A tyrosine on a helix near the C-terminus is the landmark of this site on an Hsp20/alpha crystallin family protein from Cyanophyceae. The binder is a nanobody, numbered sequentially along its chain rather than by an antibody scheme. All structures and binding effects here are a model's predictions, presumably reasonable guesses, and none is measured.

Target: MVQPQLNHNSTMRTVTTDDIQTWVPRSLARKHLGISDTQLRRDQTVLLELEVPGFDYEPYDEGFTADAFIVLRQFRELVRQKGRRHAIRDINQKMEQYYERS

Starting nanobody: QVQLQESGGGLVQAGGSLRLSCTTSGLTSSIPLFSWFRQAPGEEREFVGAIVLLFGKPDYADSVKGRFTISRDNAKNTFYLQMNSLKTEDTAVYYCAALARDARDRRRSFKYWGQGTQVTVSS

Folding the sequences together gives this model.
Amino acid sequence: MVQPQLNHNSTMRTVTTDDIQTWVPRSLARKHLGISDTQLRRDQTVLLELEVPGFDYEPYDEGFTADAFIVLRQFRELVRQKGRRHAIRDINQKMEQYYERS
Amino acid sequence: QVQLQESGGGLVQAGGSLRLSCTTSGLTSSIPLFSWFRQAPGEEREFVGAIVLLFGKPDYADSVKGRFTISRDNAKNTFYLQMNSLKTEDTAVYYCAALARDARDRRRSFKYWGQGTQVTVSS
């Protein structure tokens, strides 16, 4: 049973399964990544479309598990190294290979 | 019927080294994200490190960066956590975990956990 959180609908932490996970609130994630909320939403959408694990179908997102945050961090680094277009292409190719042309 | 099993835990003196293993079974494809977590008594489970196979680069919590290394052996379906320069603060139960997509809806992820292995670092 998840215990009540703060005063509003907002929660400091989400327990989504039977496991407890390290949690990174959305504002902290943006600060660490150095990006706007708009950019973060675009990154989440891309990673979901490419079916990268950690970006579930949940339209409301108050934060990230440690796993999802690590994926975001590594994606942003790839974007910094190669630019967004090449980073997405590289990941798409790897996801296709990983899923065997799903 | 995915199973993860940790091994290699034990008692070690501060400054020492230990290598943990996580053997995977029941997975039909490579795991795109594999991670280590740890939990000390009375504390929340905390992230230690992960390897995201899509990017081929491991990432670590700041507290272990430079001391711990994640690696894998595909032939043995095994992932490792090499722990060097161990501190008493590293004492915890260590868990391996795998994050994979739901077979029916690849927009959803499932996280599979091992049972844990105890690491105790004495001063």

That tyrosine is the target's Tyr98. At the outset, CDR1 and CDR3 approach it and the target's Pro53 and Tyr99, while CDR2 reaches a largely hydrophobic patch around Leu78, Ile91 and Met95. Each variant is built on the best design so far, called the parent.

If you make D59S+R106W in this binder, predicted binding goes down. In CDR2, Ser59 trades the aspartate's salt bridge to target Arg73 for a hydrogen bond and a contact with Gln74. In CDR3, Trp106 only grazes target Tyr99, where the arginine lay against both Tyr99 and Ser102. The pose shifts, and either edit could be responsible.

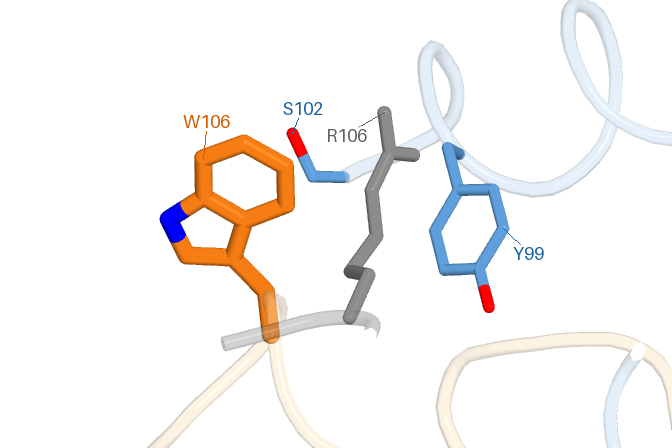
R106W near target Tyr99 and Ser102, with the old binder laid onto the new pose, the old side chain gray, the new one orange and target residues blue. Each close-up shows one of several predicted models, with close polar atoms joined by dashes; the discussion ignores those that don't recur across predictions.

S30G+P32S, applied to CDR1, yields a binder predicted to be equivalent to the parent. Gly30 gives up a faint contact with target Tyr98, and Ser32 keeps the proline's contact with Pro53 but not with Tyr98. The binder repositions, bringing its Leu33 onto target Ile70, which may offset the losses. The parent stays.

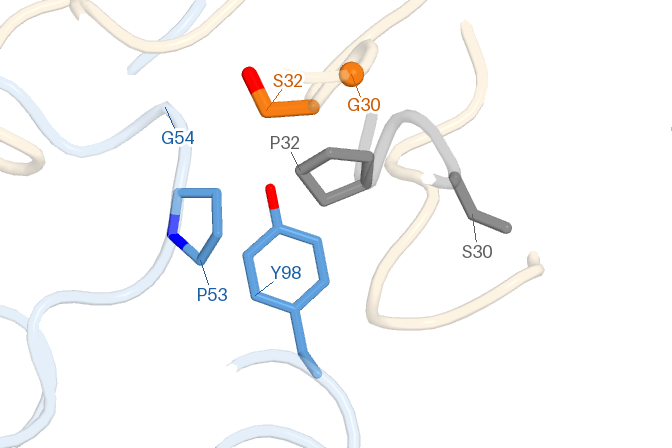
S30G+P32S with target Pro53, Gly54 and Tyr98.

For the S30R variant, predicted affinity rises. The serine hardly reached target Tyr98, but the long arginine lies against it. As the pose adjusts, binder Leu53 also meets that ring and binder Pro32 leaves it. Arginine suits an aromatic neighbor, offering both an aliphatic stem and a flat cationic tip. This becomes the parent.

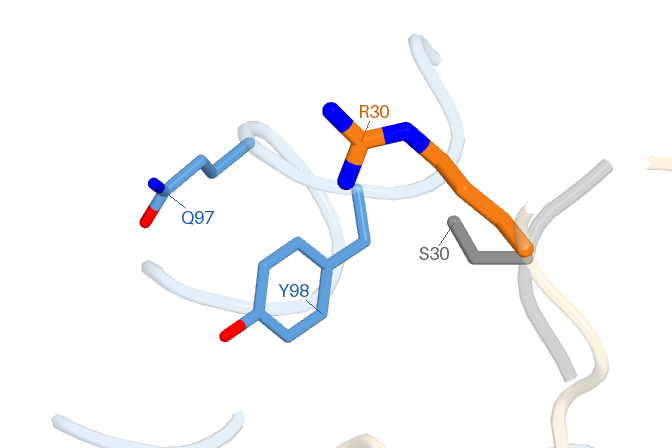
S30R beside target Gln97 and Tyr98.

The P32G+R106N+S109I variant is a drop, predicted to bind worse. Gly32 only brushes target Pro53 and Tyr98, where proline sat against Pro53 and Tyr99. Asn106 touches Tyr99 but cannot keep the salt bridge that Arg106 makes to target Glu51 in this parent. Ile109 in CDR3 stays as peripheral as the serine was. The pose moves, and the blame cannot be divided.

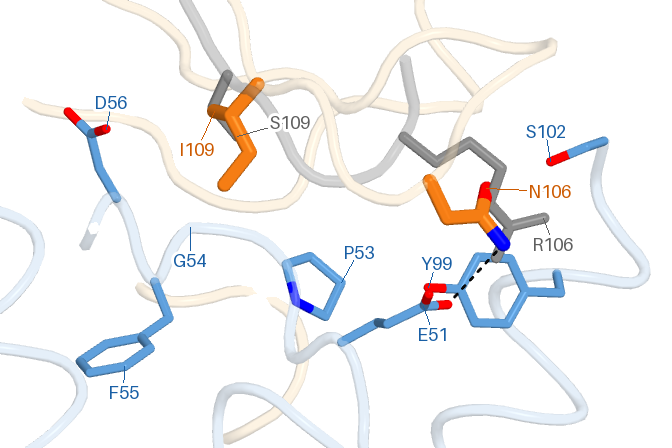
R106N+S109I near target Glu51, Asp56 and Tyr99.

After R101M, the modelled binder holds the target more loosely than the parent does. Methionine at this CDR3 position keeps the contact with target Pro53 and adds Tyr98 and Tyr99, while binder Leu99 leaves Pro53. The broader contact does not pay, perhaps because this spot prefers a charged, hydrogen-bonding tip.

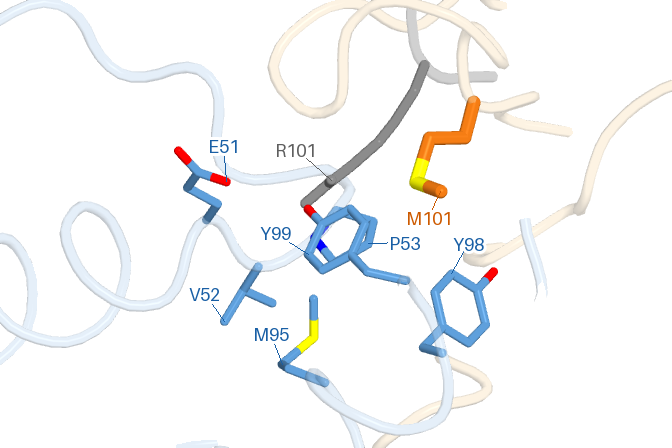
R101M with target Pro53, Tyr98 and Tyr99.

L54V is expected to leave binding as is. The shorter CDR2 side chain keeps target Lys94 and Met95 and exchanges target Val52 for Ile91 as the pose shifts. The patch seems to accept either aliphatic residue. The parent keeps its leucine.

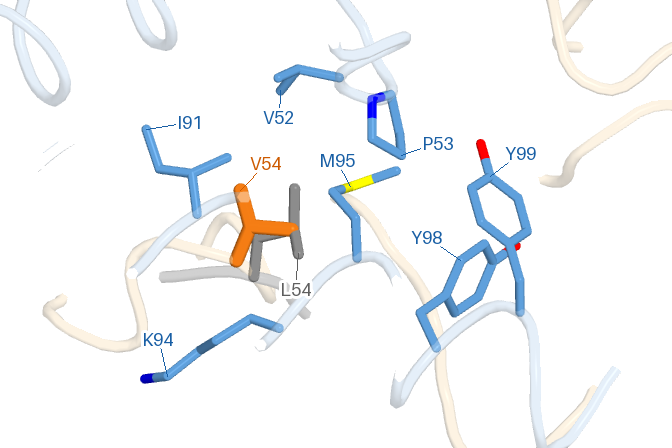
L54V among target Val52, Ile91, Lys94 and Met95.

If you make R30I, computed binding goes down. Isoleucine still rests on target Tyr98, but the binder moves and its Leu53 loses that ring. A new salt bridge from binder Lys57 to target Glu77 is not enough to compensate. Position 30 apparently benefits from arginine's reach or polar tip, beyond simple hydrophobic contact.

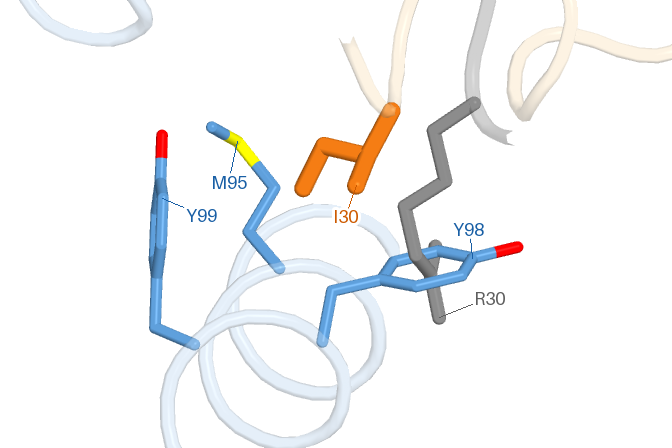
R30I near target Tyr98 and Tyr99, with the old binder laid onto the new pose.

P32A+L33I+L54V yields a binder predicted to be tighter. Ala32 keeps target Pro53 and releases Tyr99, while Ile33 adds Gly54 to the leucine's contact with Asp67. Val54 leaves target Val52 for Pro53 and Tyr98, retaining Lys94 and Met95. The backbone of binder Ile31 also gains a hydrogen bond to Tyr98. Since L54V alone was neutral, the gain probably needs at least one of the CDR1 edits. All three carry forward.

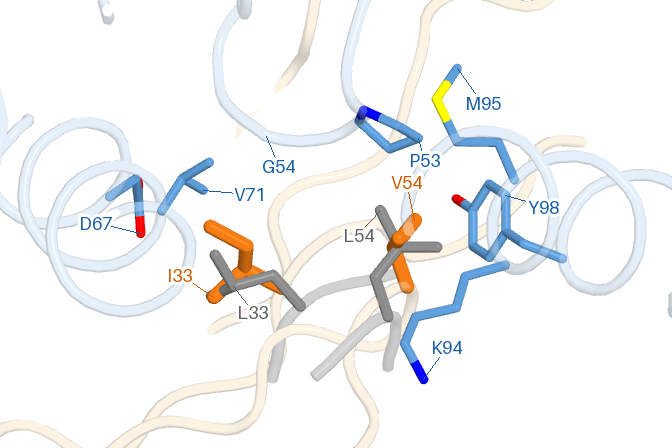
L33I+L54V with target Pro53, Gly54, Asp67, Met95 and Tyr98.

For the R30W+R106L+R108N variant, predicted affinity falls. In this parent, Arg30 hydrogen-bonds to the target backbone at Tyr98, Tyr99 and Arg101. Trp30 manages a bond from its own backbone to Tyr98 and a contact with Tyr99. In CDR3, Leu106 loses target Tyr99, and Asn108 loses a marginal contact with Asp56. No edit is isolated, though the result fits the earlier preference for arginine at 30.

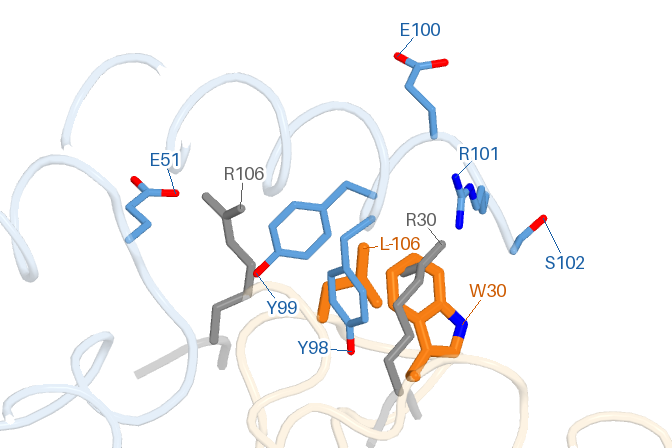
R30W+R106L near target Glu51, Tyr98, Tyr99 and Arg101.

The F34L variant is a keeper, predicted to bind better. Neither residue at this CDR1 position makes steady contact with the target, so the contacts do not explain the gain. An effect on how the loop is supported is possible. Leu34 joins the parent.

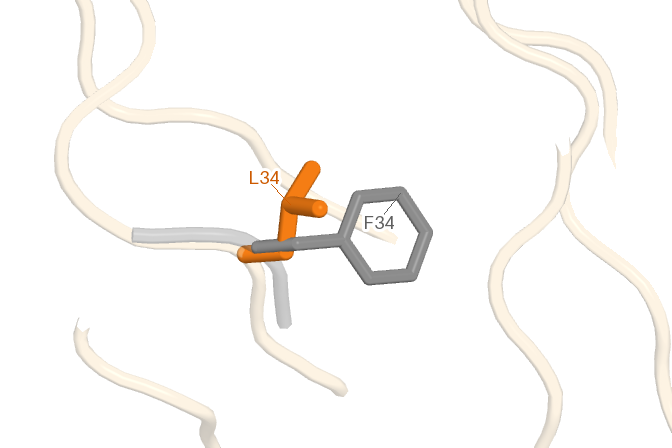
F34L, with no target residue close enough to be drawn.

After S29T+A32G+F55K, the predicted hold is far looser. In CDR2, Phe55 was nestled among target Val71, Gln74, Leu78 and Ile91, whereas Lys55 touches only Gln74 and Glu77. In CDR1, Thr29 comes off target Ser102 and Gly32 all but loses Pro53. The pose shifts, and binder Ile31 loses its bond to Tyr98. A charge is a poor match for the hydrophobic pocket, but the CDR1 edits may share the cost.

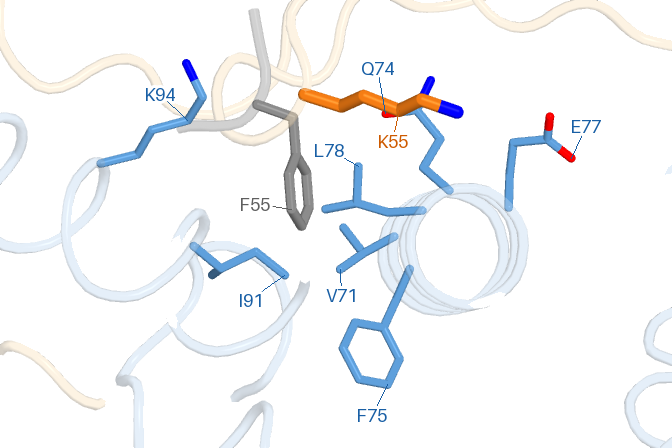
F55K with target Val71, Gln74, Glu77, Leu78 and Ile91.

L99I is expected to weaken binding greatly. This CDR3 leucine lies against target Gly54 and Asp67, and isoleucine keeps only Asp67. Binder Ile33 also loses Gly54, and binder Val54 loses Tyr98. The two side chains are isomers, so shape is the likely cause: branching nearer the backbone seems to disturb the fit of the neighboring loops.

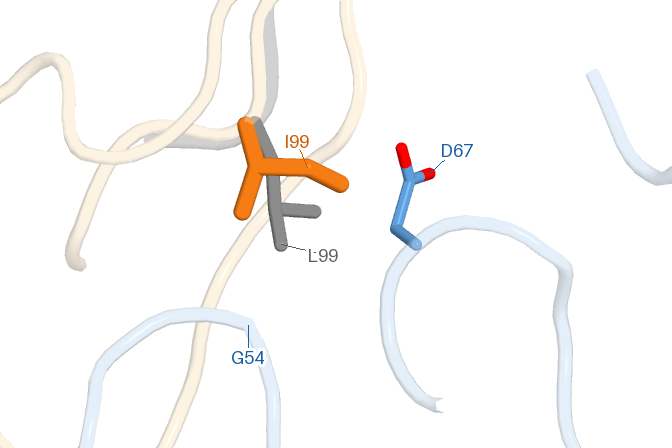
L99I near target Gly54 and Asp67, with the old binder laid onto the new pose.

If you make F55I+R101M, modelled binding goes down. Ile55 stays in the pocket, exchanging target Val71 for Phe75. Met101 retains Pro53 but loses the arginine's contacts with target Tyr98 and Tyr99, including a hydrogen bond to Tyr98. R101M was already unfavorable alone, so this says little about isoleucine at 55.

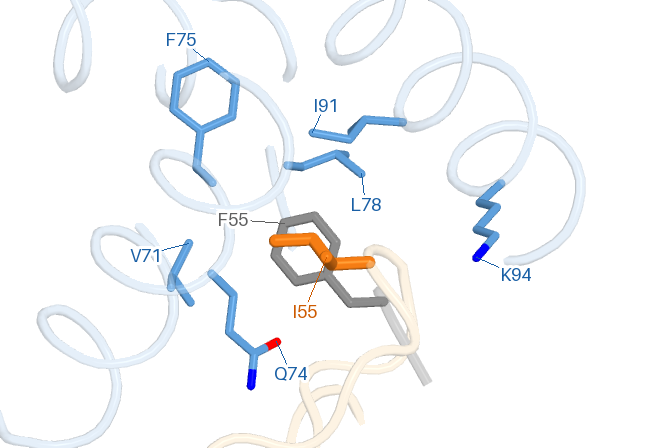
F55I among target Val71, Phe75, Leu78 and Ile91.

I33T+A100V yields a tighter binder in the prediction. Thr33 gives up target Gly54 and only skims Asp67, while CDR3 position 100 has no steady target contact as either alanine or valine. The pose shifts, even placing binder Glu46 near the like-charged target Asp19. These contacts do not account for the gain. Both edits enter the parent.

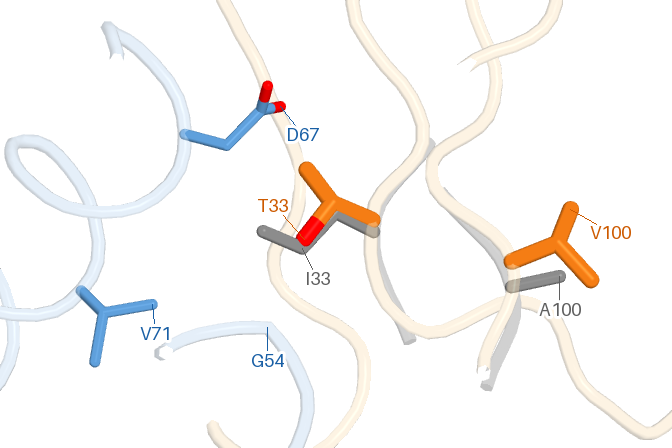
I33T+A100V near target Gly54, Asp67 and Val71.

For the F55L+L99F variant, computed affinity falls sharply. Leu55 keeps target Val71, Gln74 and Ile91 but misses Leu78. Phe99 keeps Gly54 and reaches Asp56, abandoning the leucine's contacts with Asn7 and Asp67. The binder shifts, and its framework Phe47 loses a backbone hydrogen bond to target Ile20. Either edit may contribute, though position 99 has already proved sensitive to shape.

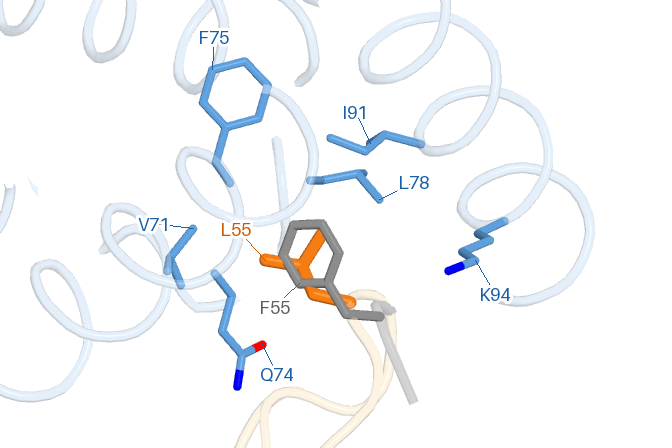
F55L among target Val71, Gln74, Leu78 and Ile91.

The F55V variant is a drop, with weaker predicted binding. Valine touches only target Gln74, leaving Val71, Leu78 and Ile91 uncovered. New hydrogen bonds from binder Asp62 to target Thr17 do not make up for it. This edit isolates position 55 and suggests that the pocket needs a large hydrophobic side chain.

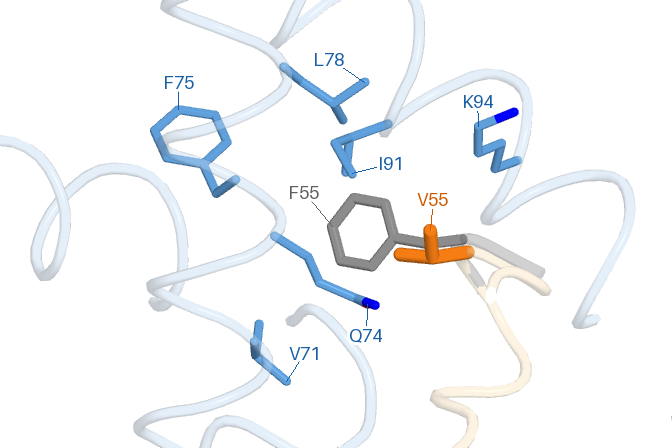
F55V with target Val71, Gln74, Leu78 and Ile91.

After I31L+F110E, the binder is predicted to hold about as tightly as the parent. Leu31 preserves the hydrogen bond to target Tyr98, which comes from the backbone and so need not depend on the side chain. Glu110 in CDR3 loses the phenylalanine's contact with target Leu6, while framework contacts appear at target Arg13 and Val15. Neither edit is kept.

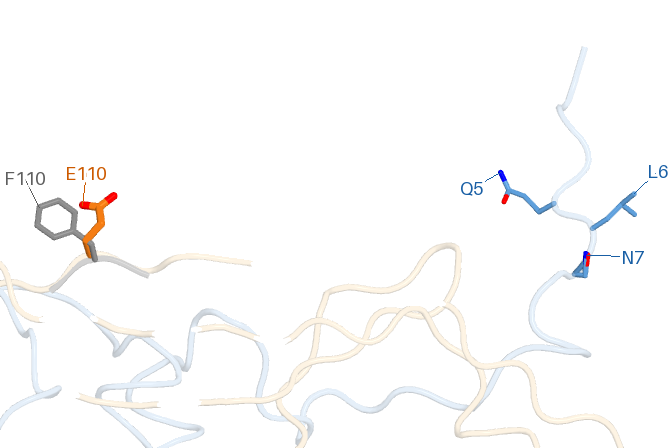
F110E near target Gln5, Leu6 and Asn7.

R107K is expected to leave binding unchanged. The CDR3 arginine only brushes target Glu51 and Asp56, and lysine settles against Glu51. Either positive residue seems acceptable at this acidic edge, and the parent stands.

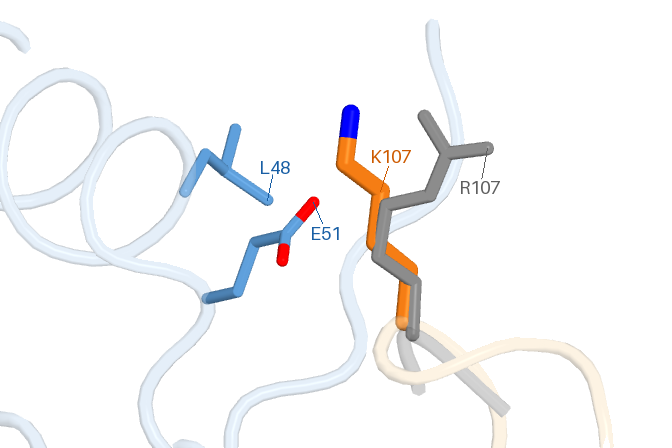
R107K beside target Leu48 and Glu51.

The best design is the parent established by I33T+A100V, which differs from the start by S30R+P32A+L33T+F34L+L54V+A100V. Its predicted binding is far better than the starting nanobody's, and its interface is modelled with confidence.

Final nanobody: QVQLQESGGGLVQAGGSLRLSCTTSGLTSRIATLSWFRQAPGEEREFVGAIVLVFGKPDYADSVKGRFTISRDNAKNTFYLQMNSLKTEDTAVYYCAALVRDARDRRRSFKYWGQGTQVTVSS

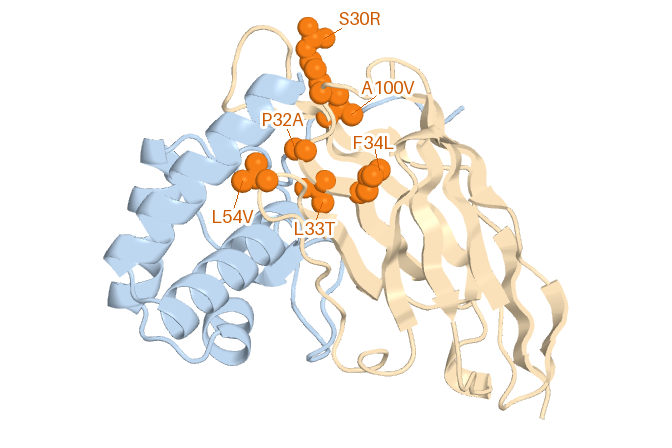
The final complex, with the target pale blue, the binder pale orange and side chains that differ from the start as orange spheres.

The predictions favor a binder that fills the target's Val71, Leu78 and Ile91 pocket and surrounds its Pro53, Tyr98 and Tyr99. On the binder, that means phenylalanine at 55, valine or leucine at 54 against target Lys94 and Met95, and leucine at 99 against target Gly54 and Asp67. Arginine is preferred at 101, where it meets both tyrosines, and at 30, although Arg30 has no steady contact in the final model. Leu34 and the Thr33 and Val100 pair are favored for reasons the contacts leave open.

With less certainty, the predictions also favor keeping binder Asp59 and Arg106 for their salt bridges to target Arg73 and Glu51, and avoiding glycine at 32, since those changes were tested only in combination. Binder positions 31, 107 and 110 look more tolerant. The clearest things to avoid are a small side chain at 55, a reshaped one at 99, and hydrophobic substitutes for the arginines at 30 and 101.